Scientist: The target is a carrier domain-containing protein from Pseudonocardia: MTTLTDDDARAIVLDALRAVAPGPELDALGPHDDLRDTLGLDSLDFLAVVRRVSERSGRRIEEDDYGRLGDLEGWVALLAGGG

The starting minibinder is: SVRVSDLTDEEIEALVKRFARLDPAKFAFDLARRIAAEGGVPPSFARRIAESLAENLTPEQFDRFIAAVREFRAEHPDADVDEFLRILEEARAQ

Modelled complex:
């Protein structure tokens, strides 16, 4: 069982976001910035991020989790906090 | 990148519950654009989408979804979404 630190979780999420929506907006992304608005992600882009993060982290990400994944802080809490 | 035709039933359900309920027209545009980019989708996949919409949206939300696909088609006459739209309309009529 692999335990993710906050920094490891953040790196996985940022790598996934970069793969889906590359651009300079990622360099200035704050922990509470709305990811969809800031990066221009559509619904399918969001799913692409979910798939990549799940693959890299080994964690299941279910539909009930999606509402908490609007910003980096929510992603990191899900992956590093374990629930 | 995510191909629409590769979505699992679980993923379809998650997207419909999370996004189509909130803004059916926007989700319809997102999906129609991706279907067009892929050159259409198999009828069996289109029926899986329609089933999820019927199960998870109100009739009014489903009508707004269909209207948005019609609008997309009118704005993009070269897009291969006719079969998708036909299947949605058939499902809604039932």
């Amino acid at each position: 069982m692999t335990t993710l630190t906050d920094d490891d979780a953040r790196a996985i999420v940022l790598d996934a976001l970069r793969a889906v929506a590359p651009g300079p907006e990622l360099d200035a992304l704050g922990p509470h910035d709305d990811l969809r608005d800031t990066l221009g992600l559509d619904s399918l882009d969001f799913l692409a991020v979910v798939r990549r993060v799940s693959e890299r982290s080994g964690r299941r990400i279910e539909e009930d989790d999606y509402g908490r994944l609007g910003d980096l802080e929510g992603w990191v809490a899900l992956l590093a906090g374990g629930g | 990148s995510v191909r629409v035709s590769d979505l699992t039933d679980e993923e379809i359900e998650a997207l419909v519950k999370r996004f189509a309920r909130l803004d059916p027209a926007k989700f319809a545009f997102d999906l129609a654009r991706r279907i067009a980019a892929e050159g259409g989708v198999p009828p069996s996949f289109a029926r899986r989408i329609a089933e999820s919409l019927a199960e998870n949206l109100t009739p009014e939300q489903f009508d707004r979804f269909i209207a948005a696909v019609r609008e997309f088609r009118a704005e993009h006459p070269d897009a291969d979404v006719d079969e998708f739209l036909r299947i949605l309309e058939e499902a809604r009529a039932q």

Every structure and binding effect we discuss is a computational prediction, not a measurement.

Is complex formation favoured or disfavoured by the binder swaps V2->M/F19->E?

Colleague: Strongly disfavoured, by prediction. In a binder loop, M2 keeps valine's contacts with target A48 and R51 but loses L47. On the binder's first helix, F19 lies against target R36, S43 and F46. Glutamate there forms a salt bridge to R36 and a hydrogen bond to S43 but leaves F46, and binder D30 loses its hydrogen bonds to target S43. The new polar contacts may be poor compensation for the ring, though this mutant cannot separate the two swaps.

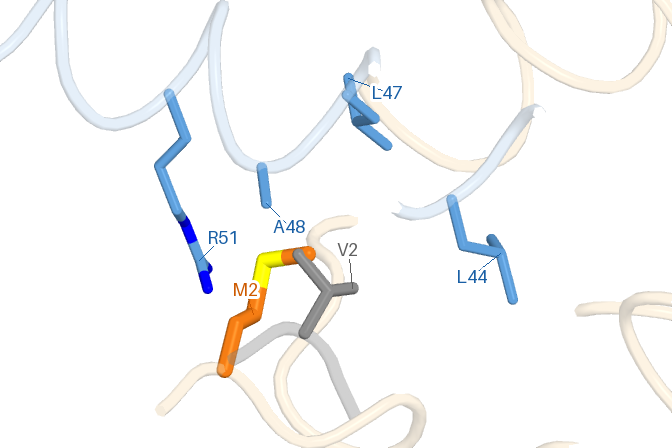
The V2->M swap near target L44, L47, A48 and R51, with the old side chain gray, the new one orange and target residues blue. These views use one predicted model apiece and draw its polar contacts as dashes; only those that persist from model to model count as bonds in the text.

Scientist: Back on the starting sequence, does L15->Y help or hurt?

Colleague: It is predicted to hurt badly. Binder L15, on the first helix, makes a hydrophobic contact with target L47. Tyrosine may be too bulky or polar for that spot, but the mutant cannot be placed reliably on the target, so its contacts are unknown.

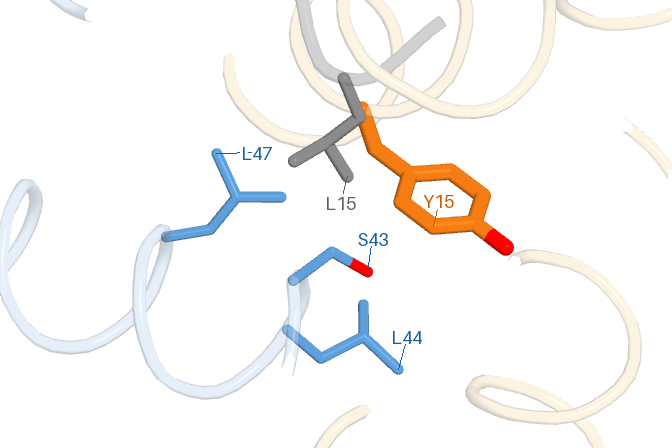
The L15->Y swap with target S43, L44 and L47.

Scientist: How does D30->E compare with the starting sequence?

Colleague: It probably outperforms it. On the binder's second helix, D30 hydrogen-bonds to the backbone and side chain of target S43, but sits near the negative charge of target D42. The longer glutamate keeps those bonds and reaches a salt bridge with target R36. It still touches D42 without the close approach of like charges, so better charge placement plausibly explains the gain. This mutant becomes the parent sequence, on which further swaps are made.

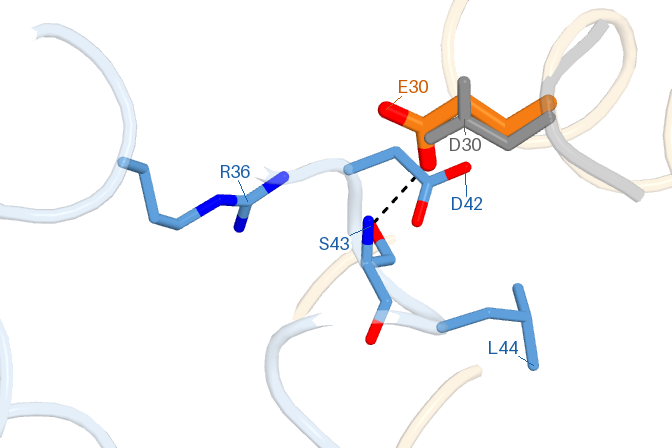
The D30->E swap with target R36, D42, S43 and L44.

Scientist: Briefly, what does R34->H do to binding?

Colleague: Impairs it, in the prediction. Binder R34, on the second helix, forms salt bridges with target D42 and D45 and rests against L44. Histidine keeps the L44 contact and hydrogen-bonds to D42, but it is shorter and mostly uncharged. Losing the salt bridges is the likely cost, and R34 stays.

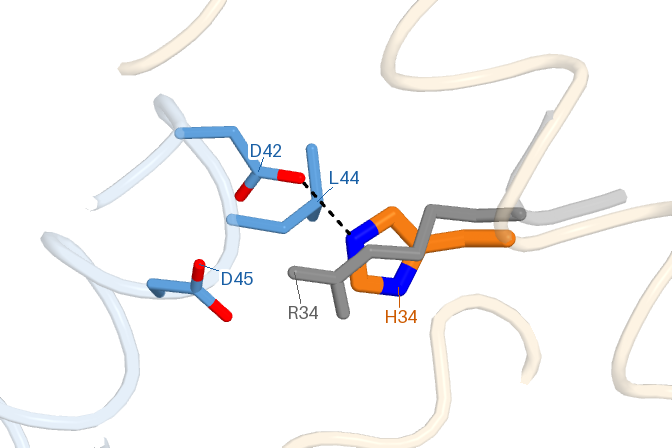
The R34->H swap with target D42, L44 and D45.

Scientist: Does the L15->H/K17->R mutant bind more tightly than the parent sequence?

Colleague: No, it is expected to bind far less tightly. In the parent's first helix, L15 touches target S43 and L47, while K17 lies against target E63. The mutant has no dependable modelled arrangement to compare. A polar ring may suit the leucine's site poorly, as the tyrosine result suggests, but the arginine could also contribute.

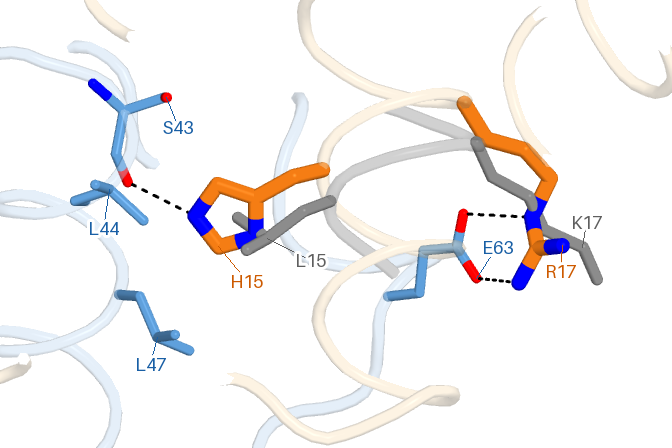
The L15->H/K17->R swaps with target S43, L44, L47 and E63.

Scientist: Is the F19->S mutant a weaker or stronger partner for the target?

Colleague: Much weaker, it appears from the prediction. Serine hydrogen-bonds to target S43 but gives up the ring's contacts with R36 and F46. The salt bridge between binder E30 and target R36 goes too. A small polar side chain seems unable to replace the broad surface of phenylalanine.

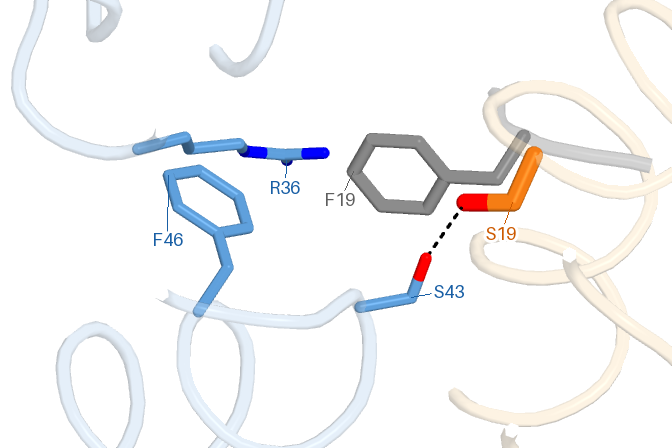
The F19->S swap with target R36, S43 and F46.

Scientist: Does R18->Y favour or disfavour complex formation?

Colleague: It is predicted to favour it. Binder R18, on the first helix, contacts target Y66, and tyrosine covers both Y66 and G67. Binder F19 now meets target Y66 as well, although binder A14 loses touch with target E63. Glycine has no side chain, so a flat ring may be able to settle closely over this part of the target. Y18 joins E30 in the parent sequence.

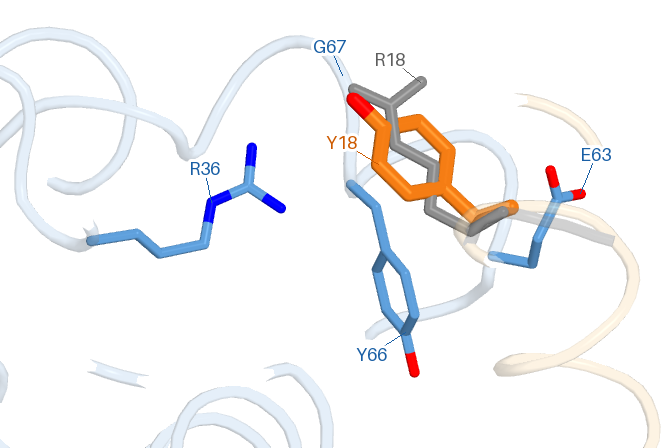
The R18->Y swap with target R36, E63, Y66 and G67.

Scientist: Does V2->E help or hurt?

Colleague: Neither, as computed. Binder V2 sits against target A48 and R51, whereas glutamate only grazes R51 and forms no salt bridge despite the opposite charge. Elsewhere, binder L15 gains contact with target L44, and binder E30 settles against target S43. Either these offset the loss or the valine contributes little. The parent sequence keeps V2.

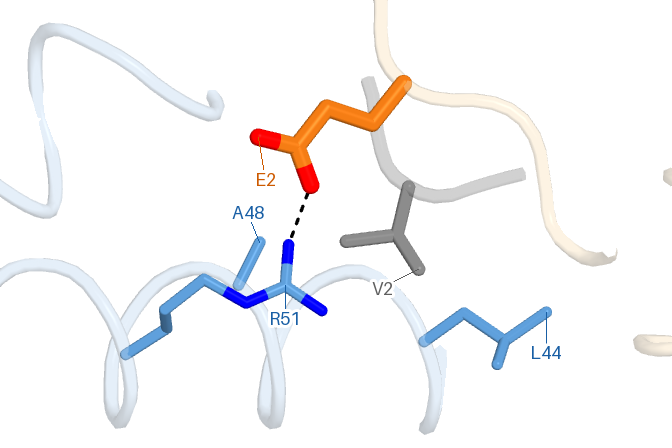
The V2->E swap with target L44, A48 and R51.

Scientist: Evaluate F19->W against the parent sequence.

Colleague: It probably matches the parent. Tryptophan retains the contacts with target R36, S43 and F46, losing the one with Y66. The site seems to accept a larger aromatic ring without rewarding it, so F19 stays.

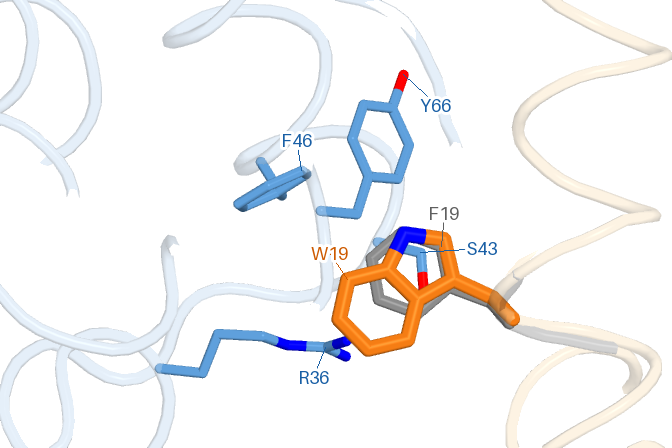
The F19->W swap with target R36, S43, F46 and Y66.

Scientist: In brief, T58->S and binding?

Colleague: No predicted effect. Position 58 is in a binder loop, where neither threonine nor the similar serine makes lasting contact with the target. The swap is not carried forward.

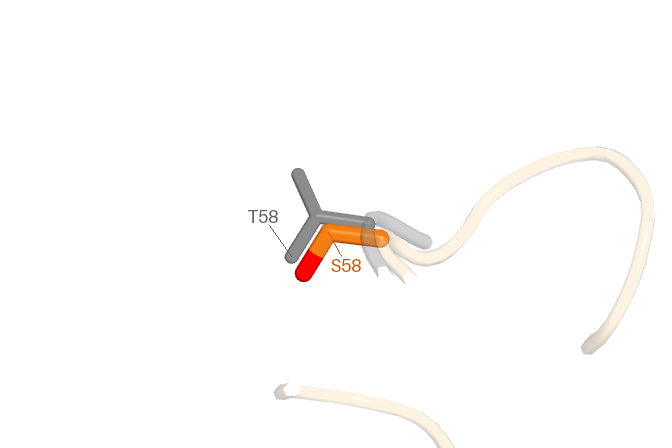
The T58->S swap, with no target residue near enough to draw.

Scientist: Does F19->L make the binder hold the target more tightly than the parent sequence does?

Colleague: No, far less tightly, according to the prediction. Leucine touches only target S43, losing R36, F46 and Y66. Hydrophobicity alone is apparently insufficient at binder position 19. Taken with the serine and tryptophan results, this suggests that it takes a large, flat ring to span the patch.

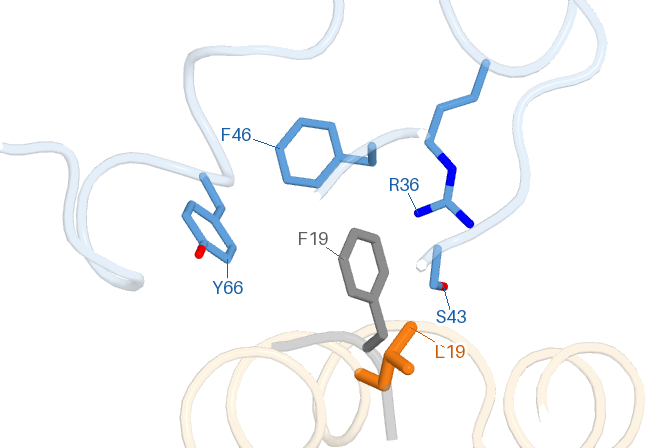
The F19->L swap with target R36, S43, F46 and Y66.

Scientist: Is the E10->D/E30->H mutant a weaker or stronger partner?

Colleague: Weaker, as modelled. Binder position 10, on the first helix, has no persistent target contact with either acid. At binder position 30, histidine still lies against target D42 but loses the hydrogen bonds to S43. That loss is the likelier cause, though the swaps come together and neither can take sole blame.

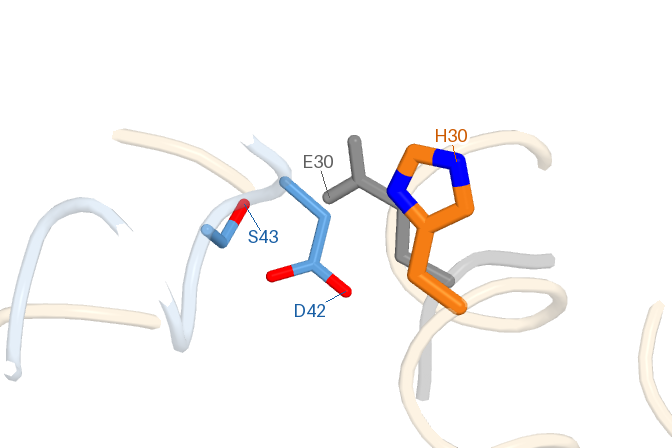
The E30->H swap with target D42 and S43.

Scientist: Is complex formation favoured or disfavoured by E30->L?

Colleague: Disfavoured, the prediction says. Leucine touches target D42 and S43, but its side chain cannot accept the hydrogen bonds that glutamate takes from the S43 backbone and hydroxyl. This single swap supports the idea that those bonds matter beyond simply filling the space. E30 stays.

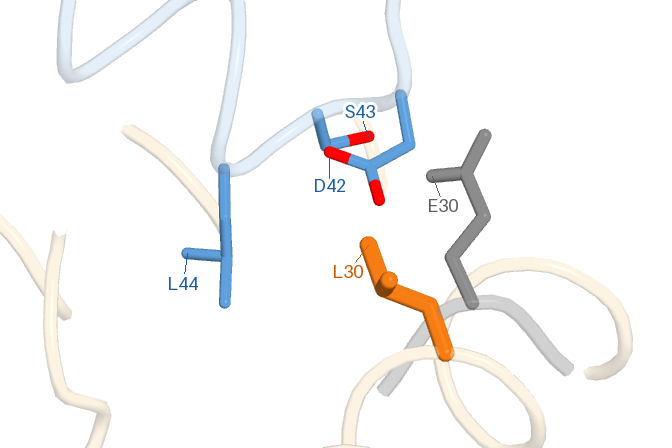
The E30->L swap with target D42, S43 and L44.

Scientist: Does E51->R in the binder help or hurt?

Colleague: It is expected to do neither. This position on the binder's third helix has no regular contact with the target before or after, which may be why even a charge reversal makes little difference. The parent sequence is unchanged.

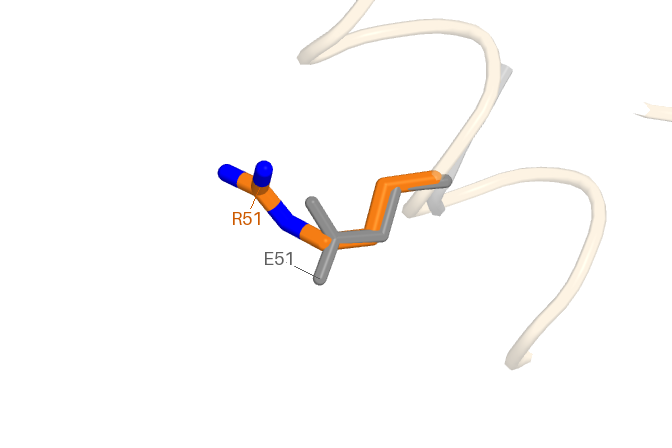
The binder's E51->R swap, with no target residue close enough to show.

Scientist: How does L15->Y/F19->W fare against the parent sequence?

Colleague: It probably underperforms it. Binder Y15 touches target L44 in place of S43 and L47, while binder W19 keeps target R36, S43 and F46 but misses Y66. Other contacts shift too. Binder L7 replaces binder E11 against target L47, binder D6 gains a backbone hydrogen bond with target R51, and the charge of binder E30 moves close to that of target D42. Since W19 alone is about neutral and Y15 alone does badly in the starting sequence, tyrosine is the likelier problem.

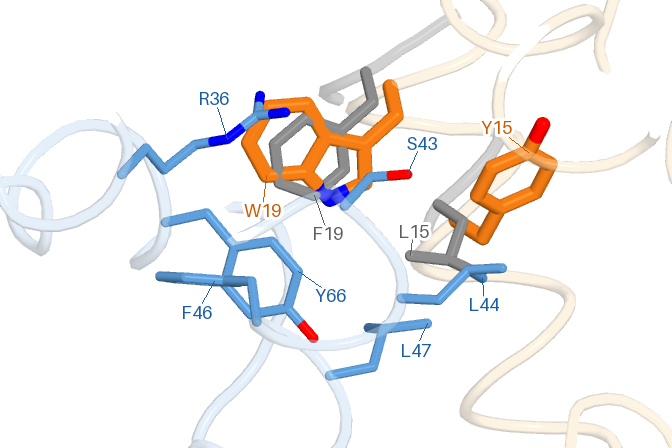
The L15->Y/F19->W swaps with target R36, S43, L44, F46, L47 and Y66.

Scientist: Briefly, R33->N and binding?

Colleague: Essentially no computed effect. Binder R33, on the second helix, forms a salt bridge with target D42 in the starting design, but only brushes it in the parent sequence. Asparagine makes no sustained contact, and there seems to be little to lose.

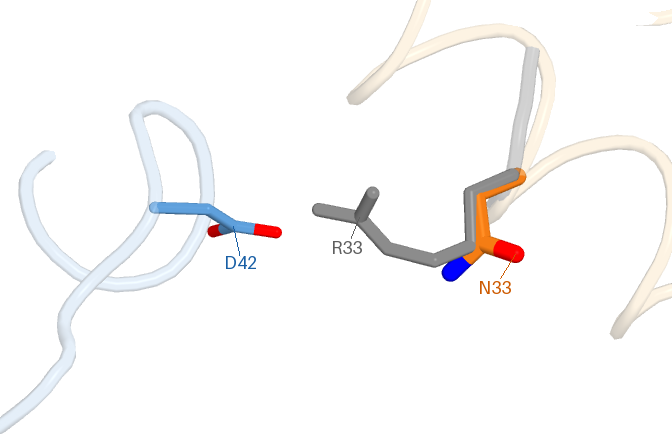
The R33->N swap with target D42.

Scientist: Does the R33->H mutant bind more tightly than the parent sequence?

Colleague: No, it is predicted to bind about as tightly. Histidine also gives up the faint contact with target D42. Compare binder position 34, where the same swap removes salt bridges and does worse: neighbouring arginines need not matter equally. R33 is retained.

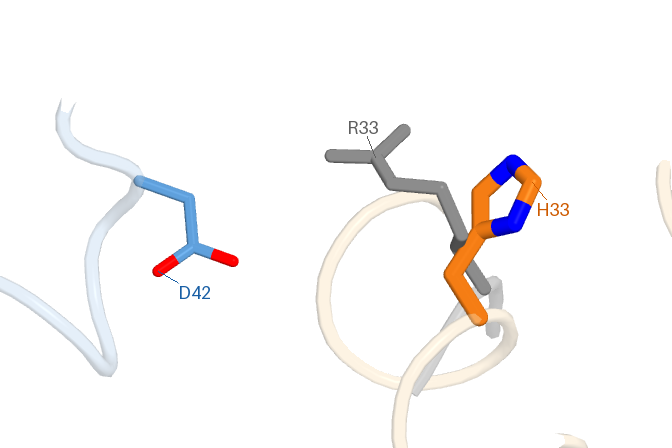
The R33->H swap with target D42.

Scientist: Is the A20->G/F45->K mutant a weaker or stronger partner for the target?

Colleague: Stronger, it appears from the prediction. Binder position 20 is on the first helix and position 45 on the third, and neither consistently touches the target before or after. Binder V2 gains a contact with target L44, but the contacts do not really explain the result, and neither swap can be credited alone. Both enter the parent sequence.

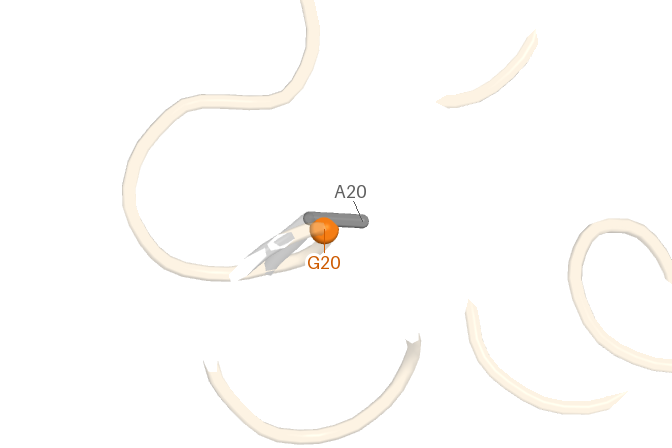
The A20->G swap, with no target residue within drawing range.

Scientist: Which sequence ranks best overall?

Colleague: The one carrying R18->Y/A20->G/D30->E/F45->K. It ranks far above the start, and its interface is predicted with confidence. Its sequence is: SVRVSDLTDEEIEALVKYFGRLDPAKFAFELARRIAAEGGVPPSKARRIAESLAENLTPEQFDRFIAAVREFRAEHPDADVDEFLRILEEARAQ

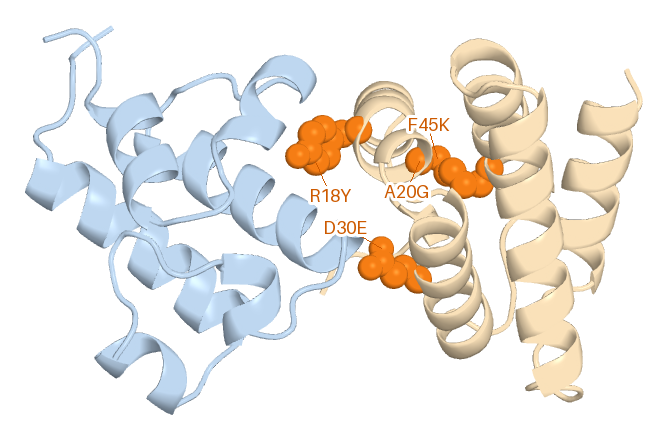
The whole final complex, with the target pale blue, the binder pale orange and the side chains that differ from the start as orange spheres.

Scientist: What does this target want from a binder?

Colleague: The predictions favour aromatic and hydrophobic packing from the binder's first helix. Position 19 does best with a large ring, phenylalanine or tryptophan, across target R36, S43 and F46. Tyrosine is preferred over arginine at binder position 18, against target Y66 and G67, and leucine suits binder position 15, beside target S43 and L47.

From the second helix, they favour well-placed charges. Binder E30 accepts hydrogen bonds from target S43, and these persist in the final design although its salt bridge to target R36 does not. Binder R34 pairs with target D42 and D45. Binder E11 also forms a salt bridge, with target R51, but no swap tests its importance.

Binder positions 2, 33, 51 and 58 tolerate the single swaps tried, and G20 with K45 is favoured as a pair for unclear reasons. The predictions argue against serine or leucine at binder position 19, and probably glutamate too. They also disfavour polar rings at 15, side chains at 30 that give up the hydrogen bonds to target S43, and trading the long, positive arginine at binder position 34 for histidine.